Fitting a helical minibinder to a YubB ferredoxin-like domain

A surface that mixes aromatic rings with charged groups poses a chemical problem: a binder has to cover the rings without stranding the charges away from water or a partner. The site on the target, a YubB ferredoxin-like domain-containing protein, was of this kind, with aromatic, acidic and basic side chains spread over strands and loops. All structures and binding outcomes described here were predicted rather than measured.

The target sequence was: MPNWVEGVVKFRGKYNDLKKFLEEELIEVDMDYTQNPIQSIISNNVTVDEYGDVQGISSSNTWFKTFDRAYIDTEWSCSIYETDDDDNDKFFCANVKSAWDLPIDEIVEVANLYHIDVKGYMFESGMCFERDFEVDRNGNIIKNLDIKHDDYDWDSINPLLGG

The starting binder, 74 residues long, was: SGSKRRFVARLLAKVFPNSKEKQEALVDYVAEKAGEKGLSNEQIYDILDEINRFAKANGLSDDQTVDLVKAVFQ

In silico complex, binder last:
């Protein structure tokens, strides 16, 4: 059974870079039970409309291509929003779930490929570890905290607060 | 400015998708209080996202959610 890491991941960059990221990296994965062995059906139907709203996301069925084991778990905000830096940078926030971890190498790959900043805070409750990361659009690792609790003290650690 | 007001309006439309009245009641207040506190658009997003998640998780009515928004931005 995988240890699920979940939290918020934020993407920041130029509008067209974010749009390209969202439209290329978000894939729908369904299972074709008519095949032996059972096969995945992969489609790319996610689009960003003229208002900056992301269409085609289905909670738990929409996965990232580069974040190999991660899917988007967002019901509220699926839009590209303005930063205070007006027309230069926009941002997109997602609730993300990932099996086991979200490796920094995959984050760097996305940041480089799409020229977007990526930062996030994610928590895994089963092994009580925290992921606090930031990579800039040039692929520089600004922060990468991965704290695991090998010497667990029940009185000192609350799994729900391990974020 | 009108840019921050429009940004706040987009977020409030998602918090209160079925009540233009609640949206209109809050937009100027939130924009004004956020401006007074020097909050960035990302910070405003984070606050409203947390309020919306809390409201849904606890079954708050729209009226209760309005009160929570007002209290948080006070």

Helices 1 and 3 of the binder faced the target. The starting design served as the first lead, and each variant was made from the current lead and compared with it. Swaps always refer to binder positions.

The effect of F7Y, in helix 1, on predicted binding was detrimental. The phenylalanine had rested against target Y81 and F91, whereas the tyrosine kept only Y81. The added hydroxyl probably suited this nonpolar patch poorly, and the swap was dropped.

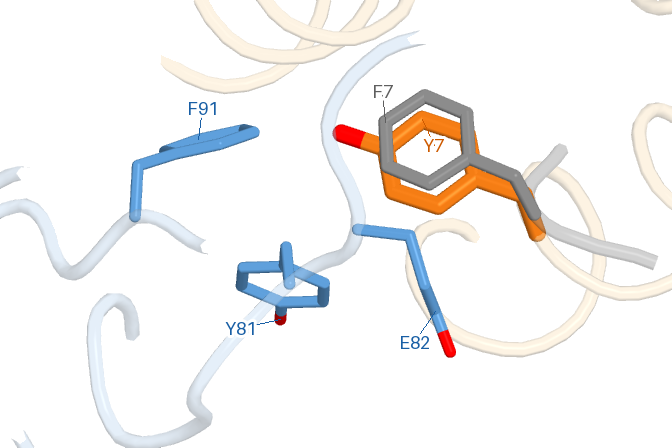
F7Y is shown with target Y81, E82 and F91, with the old side chain gray, the new one orange and target residues blue. Only one of the repeated predictions is pictured each time, with dashes for its possible hydrogen bonds; only those that persist from model to model count as bonds in the text.

N41R, Y45D and L48M, all in helix 3, rendered the binder far less potent in the prediction. Binder N41 had hydrogen-bonded to the target loop at E82 and D84, binder Y45 had lain among target W76, Y81, F91 and C93, and binder L48 had grazed target W76. The variant had no reliable placement. Putting a carboxylate among those rings was a plausible cause, though the swaps were not separated.

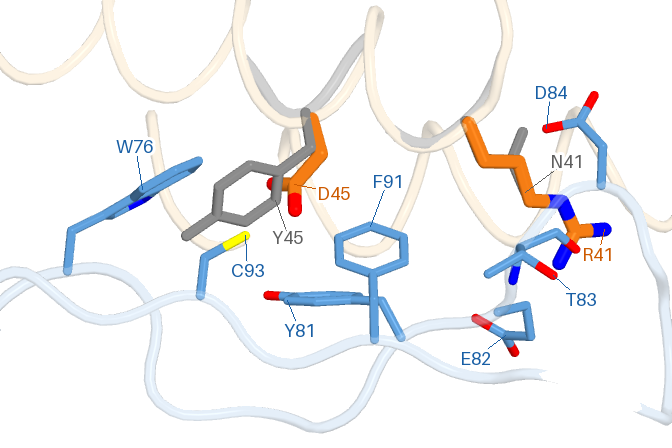
Y45D and N41R are overlaid on the earlier pose, near target W76, Y81, D84 and F91.

R10E with E42F, set against the current lead, left a large predicted advantage with the lead. In helix 1, binder R10 had paired with target D53 and E82 and hydrogen-bonded to the backbone of target Y51 and I80. In helix 3, binder E42 had paired with target K10 and K119. No dependable complex emerged, perhaps because charge complementarity was spoiled in both places.

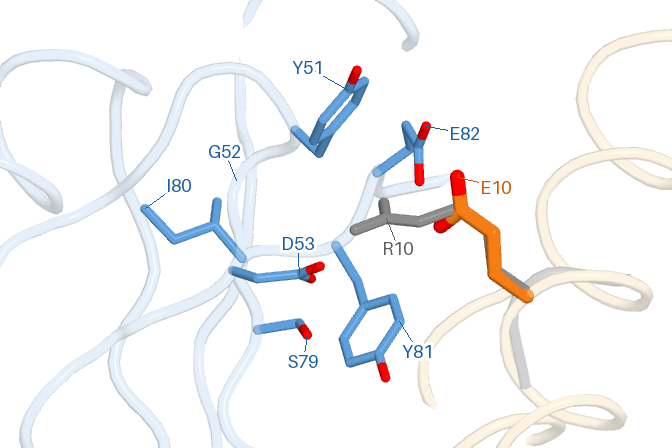
R10E is overlaid on the earlier pose, near target Y51, D53, I80 and E82.

The effect of F7L on predicted binding was favorable, and this variant became the current lead. Leucine kept the contacts with both target Y81 and F91. Binder S3 came to rest on target E82, while binder Y45 lost its packing against target W76. A smaller, equally nonpolar side chain may have let the helix settle better, although the contacts alone did not explain the gain.

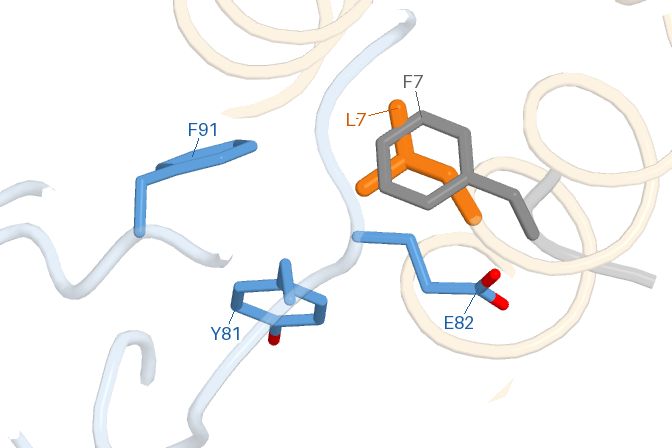
F7L is shown with target Y81, E82 and F91.

L11I and V15K in helix 1, with R53K in helix 3, rendered the binder neither more nor less potent in the model, and were not kept. The isoleucine held target Y81 but lost W76, while binder K15 lay against target W76 as valine had. Binder K53 gained a hydrogen bond to target N95 and binder K56 a salt bridge to target E75, but binder K14 lost its bond to target S79. Gains and losses may have cancelled.

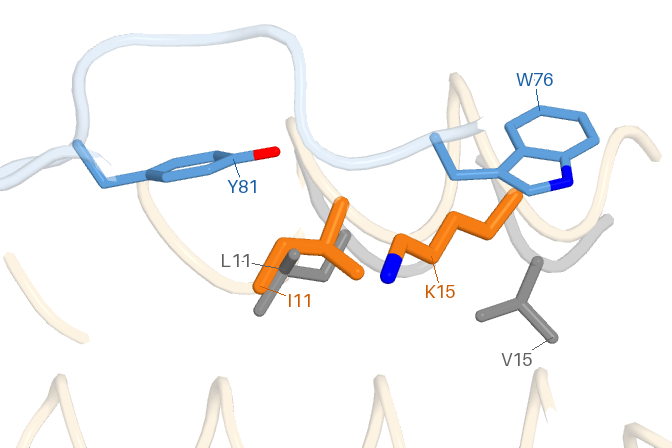
L11I and V15K are shown with target W76 and Y81.

R6H, N41S and L48I versus the current lead gave the lead a large computed advantage. Histidine in helix 1 lost the arginine's salt bridge to target E82. Serine still bonded to target D84 but gave up the asparagine's hydrogen bonds to the backbone of target E82 and T83, probably for lack of reach. Isoleucine, like leucine, only brushed target W76.

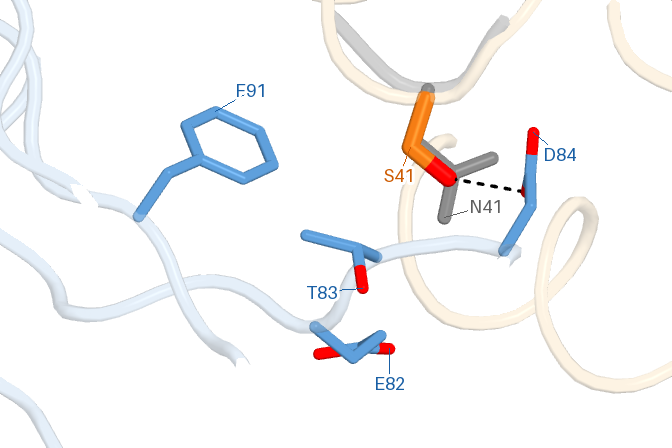
N41S is shown with target E82, T83, D84 and F91.

The effect of R53K alone on predicted binding was neutral, and the lead was unchanged. Arginine had scarcely reached target N95, and lysine made only glancing contact with target V8 and N95, so one loosely engaged cation had replaced another.

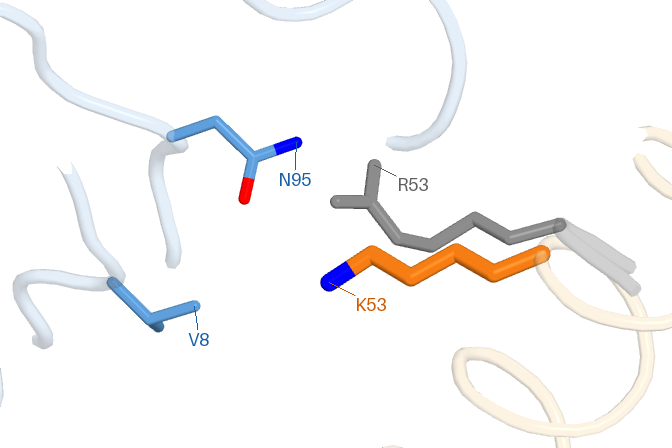
R53K is shown with target V8 and N95.

R6N left the binder about as potent in the model as before, and was not adopted. The salt bridge to target E82 disappeared, while binder K14 picked up contact with target S77. That bridge therefore seemed dispensable, which cast suspicion on N41S in the earlier variant containing R6H.

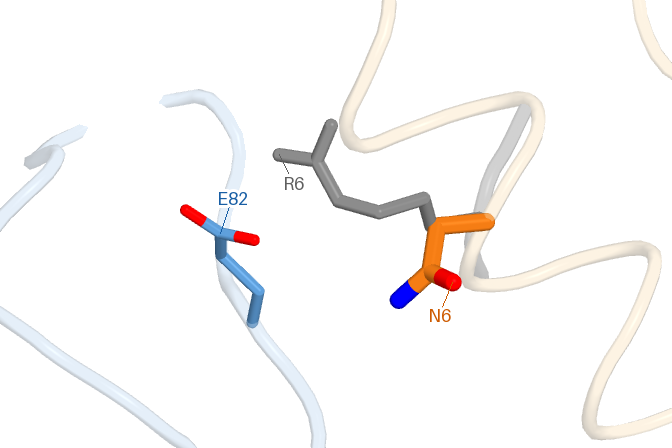
R6N is shown with target E82.

Between E42S with R53D and the current lead, the predicted advantage went to the lead. Binder position 42 exchanged a salt bridge with target K119 for a hydrogen bond to target K10, and the new aspartate lost the arginine's faint contact with target N95. A neutral serine was plausibly a poorer partner for the lysines than glutamate.

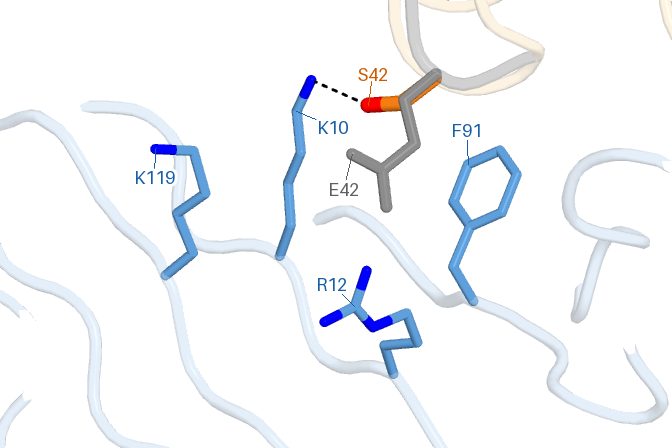
E42S is shown with target K10, R12, F91 and K119.

The effect of R10S, S40T and D46N on predicted binding was severely detrimental. Serine lacked the length and charge with which arginine had reached target D53 and the nearby backbone, and D46N neutralized the helix 3 partner of target K10. Binder S40, in a loop, had only skimmed target D84. The variant could not be placed with confidence, possibly because both ion pairs were gone.

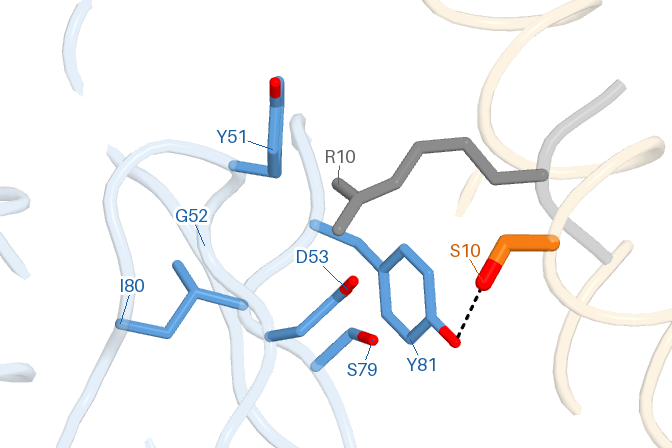
R10S is shown with target Y51, D53, I80 and Y81.

R10T with E42F rendered the binder much less potent in the prediction. Threonine still touched target Y81 but made none of the arginine's polar bonds. Phenylalanine traded the salt bridge to target K119 for packing against target T83 and F91. The binder's N terminus gained hydrogen bonds to target D85, while binder K4 and N41 let go of target D84. The new contacts apparently could not replace the old.

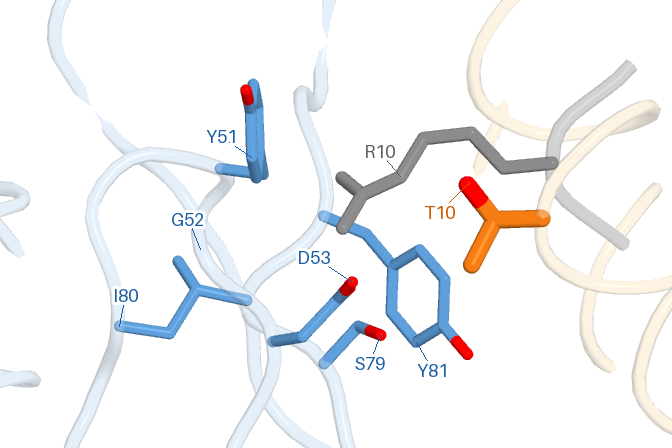
R10T is shown with target Y51, D53, I80 and Y81.

K4I, R10L and L11P, all in helix 1, left a wide predicted advantage with the current lead. The first two swaps removed the charges that had paired with target D84 and D53. The third replaced a leucine lying against target W76 and Y81 with proline, which lacks an amide hydrogen and may have distorted the helix. No trustworthy pose was found.

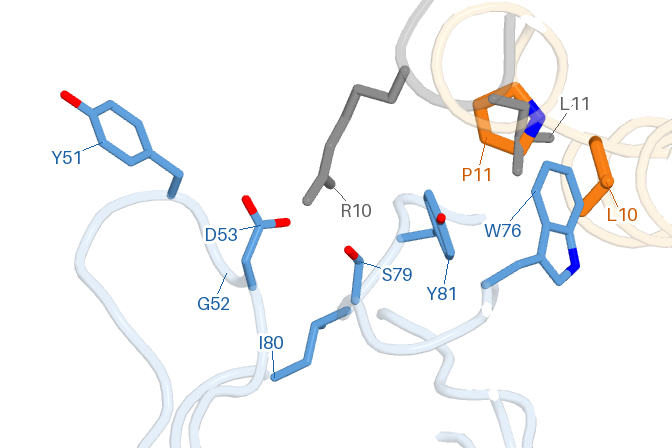
R10L and L11P are overlaid on the earlier pose, near target D53, W76 and Y81.

The effect of L48M with D49E, both in helix 3, on modelled binding was favorable, and both joined F7L in the current lead. Glutamate gave up the aspartate's hydrogen bond to target W76 but stayed against the ring and bonded to target N95, presumably helped by its extra methylene. Binder Y45 also regained its packing against target W76. Methionine touched that ring as lightly as leucine had, but neither swap was tested alone.

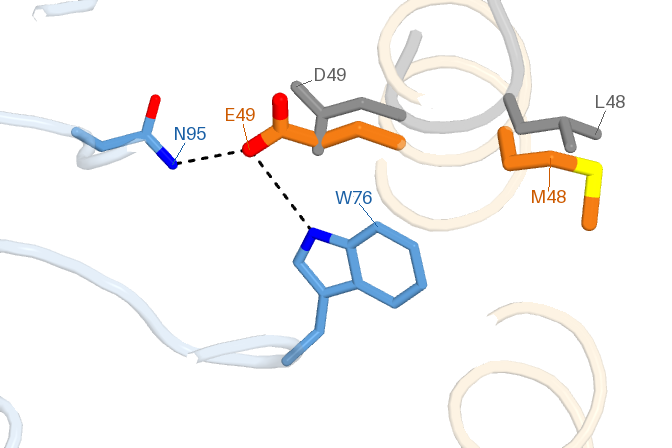
D49E and L48M are shown with target W76 and N95.

K14Q in helix 1, with L39E in a loop, rendered the binder less potent in the model. Glutamine stayed against target W76 but lost the lysine's salt bridge to target D53 and hydrogen bond to target S79. Binder R10 took up a bond to that serine but left target Y81, and binder E49 lost its bond to target N95. The new glutamate just reached target D84, where like charges may have repelled.

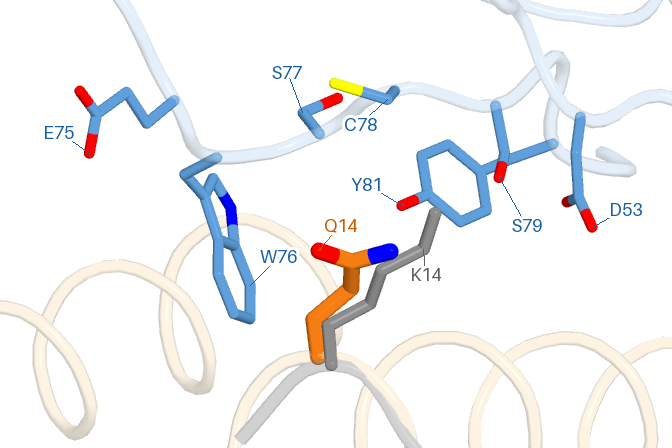
K14Q is shown with target D53, W76 and S79.

Q23R, N52W and V66A versus the current lead gave the predicted advantage to the variant, and all three swaps were carried forward. In helix 3, asparagine had touched only target W76, whereas the broad indole of tryptophan covered target E75 as well. Salt bridges formed from binder K56 to target E75 and from binder R10 to target E82, though binder K14 lost its bond to target S79. Binder positions 23 and 66, in helices 2 and 4, made no lasting target contact, so N52W was the likeliest contributor without being isolated.

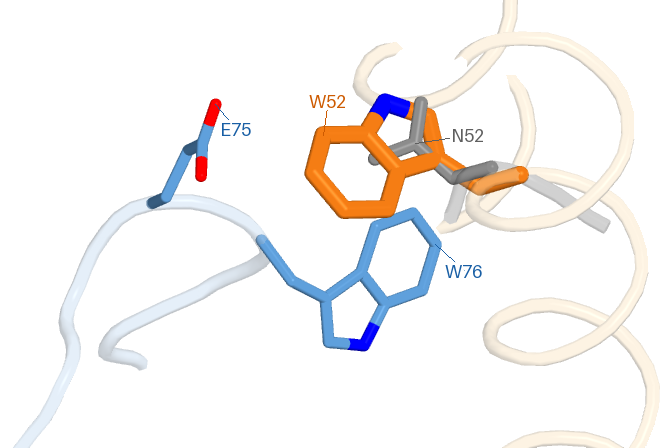
N52W is shown with target E75 and W76.

The effect of L7Q on predicted binding was strongly detrimental. Glutamine kept target Y81 but lost F91, as tyrosine had. Binder S3 also lost its hold on target T83 and D86, and binder R10 its bridge to target E82. This single swap suggested that the aromatic patch needed a nonpolar partner.

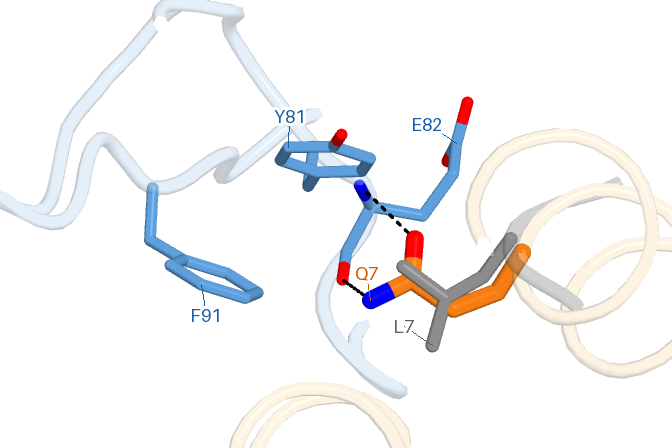
L7Q is shown with target Y81, E82 and F91.

R10H, L11V and Y45D rendered the binder far less potent in the prediction, with no convincing bound arrangement. Histidine, shorter and mostly uncharged, was unlikely to reproduce the arginine's bridges to target D53 and E82. Valine and aspartate both offered less nonpolar surface to target W76 and Y81, so any of the swaps could have contributed.

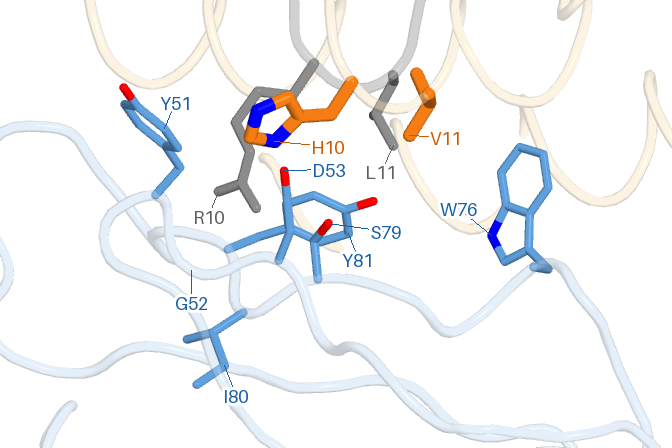
R10H and L11V are shown with target D53, W76 and Y81.

S3A, L7T and E42D, compared with the current lead, left the computed advantage with the lead. Alanine, early in helix 1, lost the serine's bond to the backbone of target T83. Threonine left target Y81 and F91 and bonded to the backbone of target E82, while aspartate paired with target K10 but no longer with K119. The lost packing echoed the other polar swaps at binder position 7, although its share of the cost was unknown.

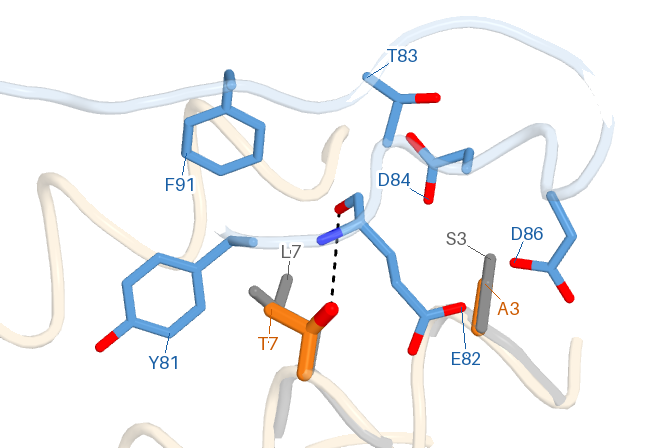
S3A and L7T are shown with target Y81, E82, T83 and F91.

The effect of K4L, R10Q and K14G on predicted binding was severely detrimental, and the binder adopted a different pose. Leucine lost the salt bridge to target D84, glycine left target W76, and glutamine bonded to target Y81 and the backbone of target C93 in place of the arginine's network. Stripping positive charge from helix 1 may have removed what oriented it on this acidic surface.

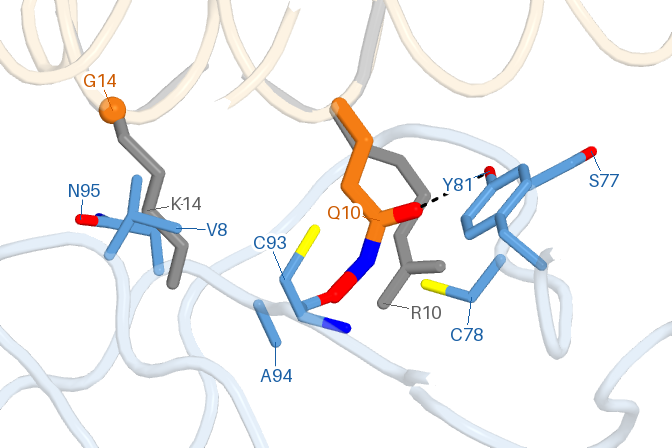
R10Q and K14G are shown near target V8, C78, Y81, C93 and N95, with the old binder overlaid on the variant's pose.

The best design overall carried F7L, Q23R, L48M, D49E, N52W and V66A. It was predicted to bind far better than the starting design, and its interface was modelled with confidence.

Its sequence was: SGSKRRLVARLLAKVFPNSKEKREALVDYVAEKAGEKGLSNEQIYDIMEEIWRFAKANGLSDDQTADLVKAVFQ

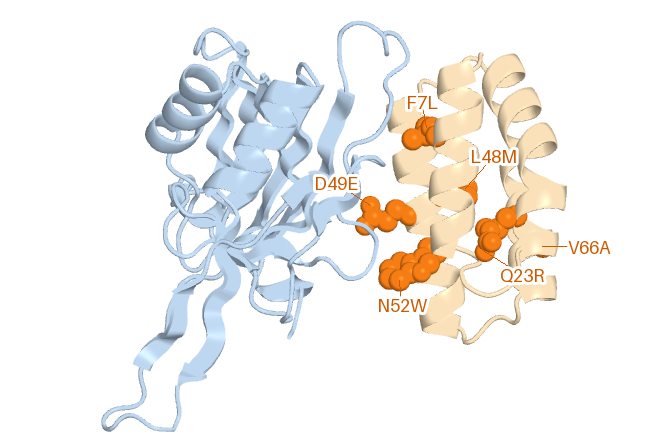
The whole final complex is shown with the target pale blue, the binder pale orange and side chains that differ from the start as orange spheres.

The predictions favored a binder that covered the target's aromatic residues and matched the polar groups around them. On helix 1, that meant leucine at position 7 against target Y81 and F91, and arginine at position 10, reaching both target acids and target backbone. Every variant lacking that arginine fared far worse, although each carried other swaps. On helix 3, with similar caution, they favored asparagine at 41 for the target's E82 to D84 loop, tyrosine at 45 among the rings, and acids at 42 and 46 facing the target's lysines. Methionine at 48, glutamate at 49 and tryptophan at 52 completed the cover of target W76.

Binder position 6 tolerated asparagine, and position 53 tolerated lysine. The predictions argued most directly against polar side chains at binder position 7, and also against combinations that put aspartate at 45, shortened the side chain at 41 or 42, or removed the positive charge at 10 or 14.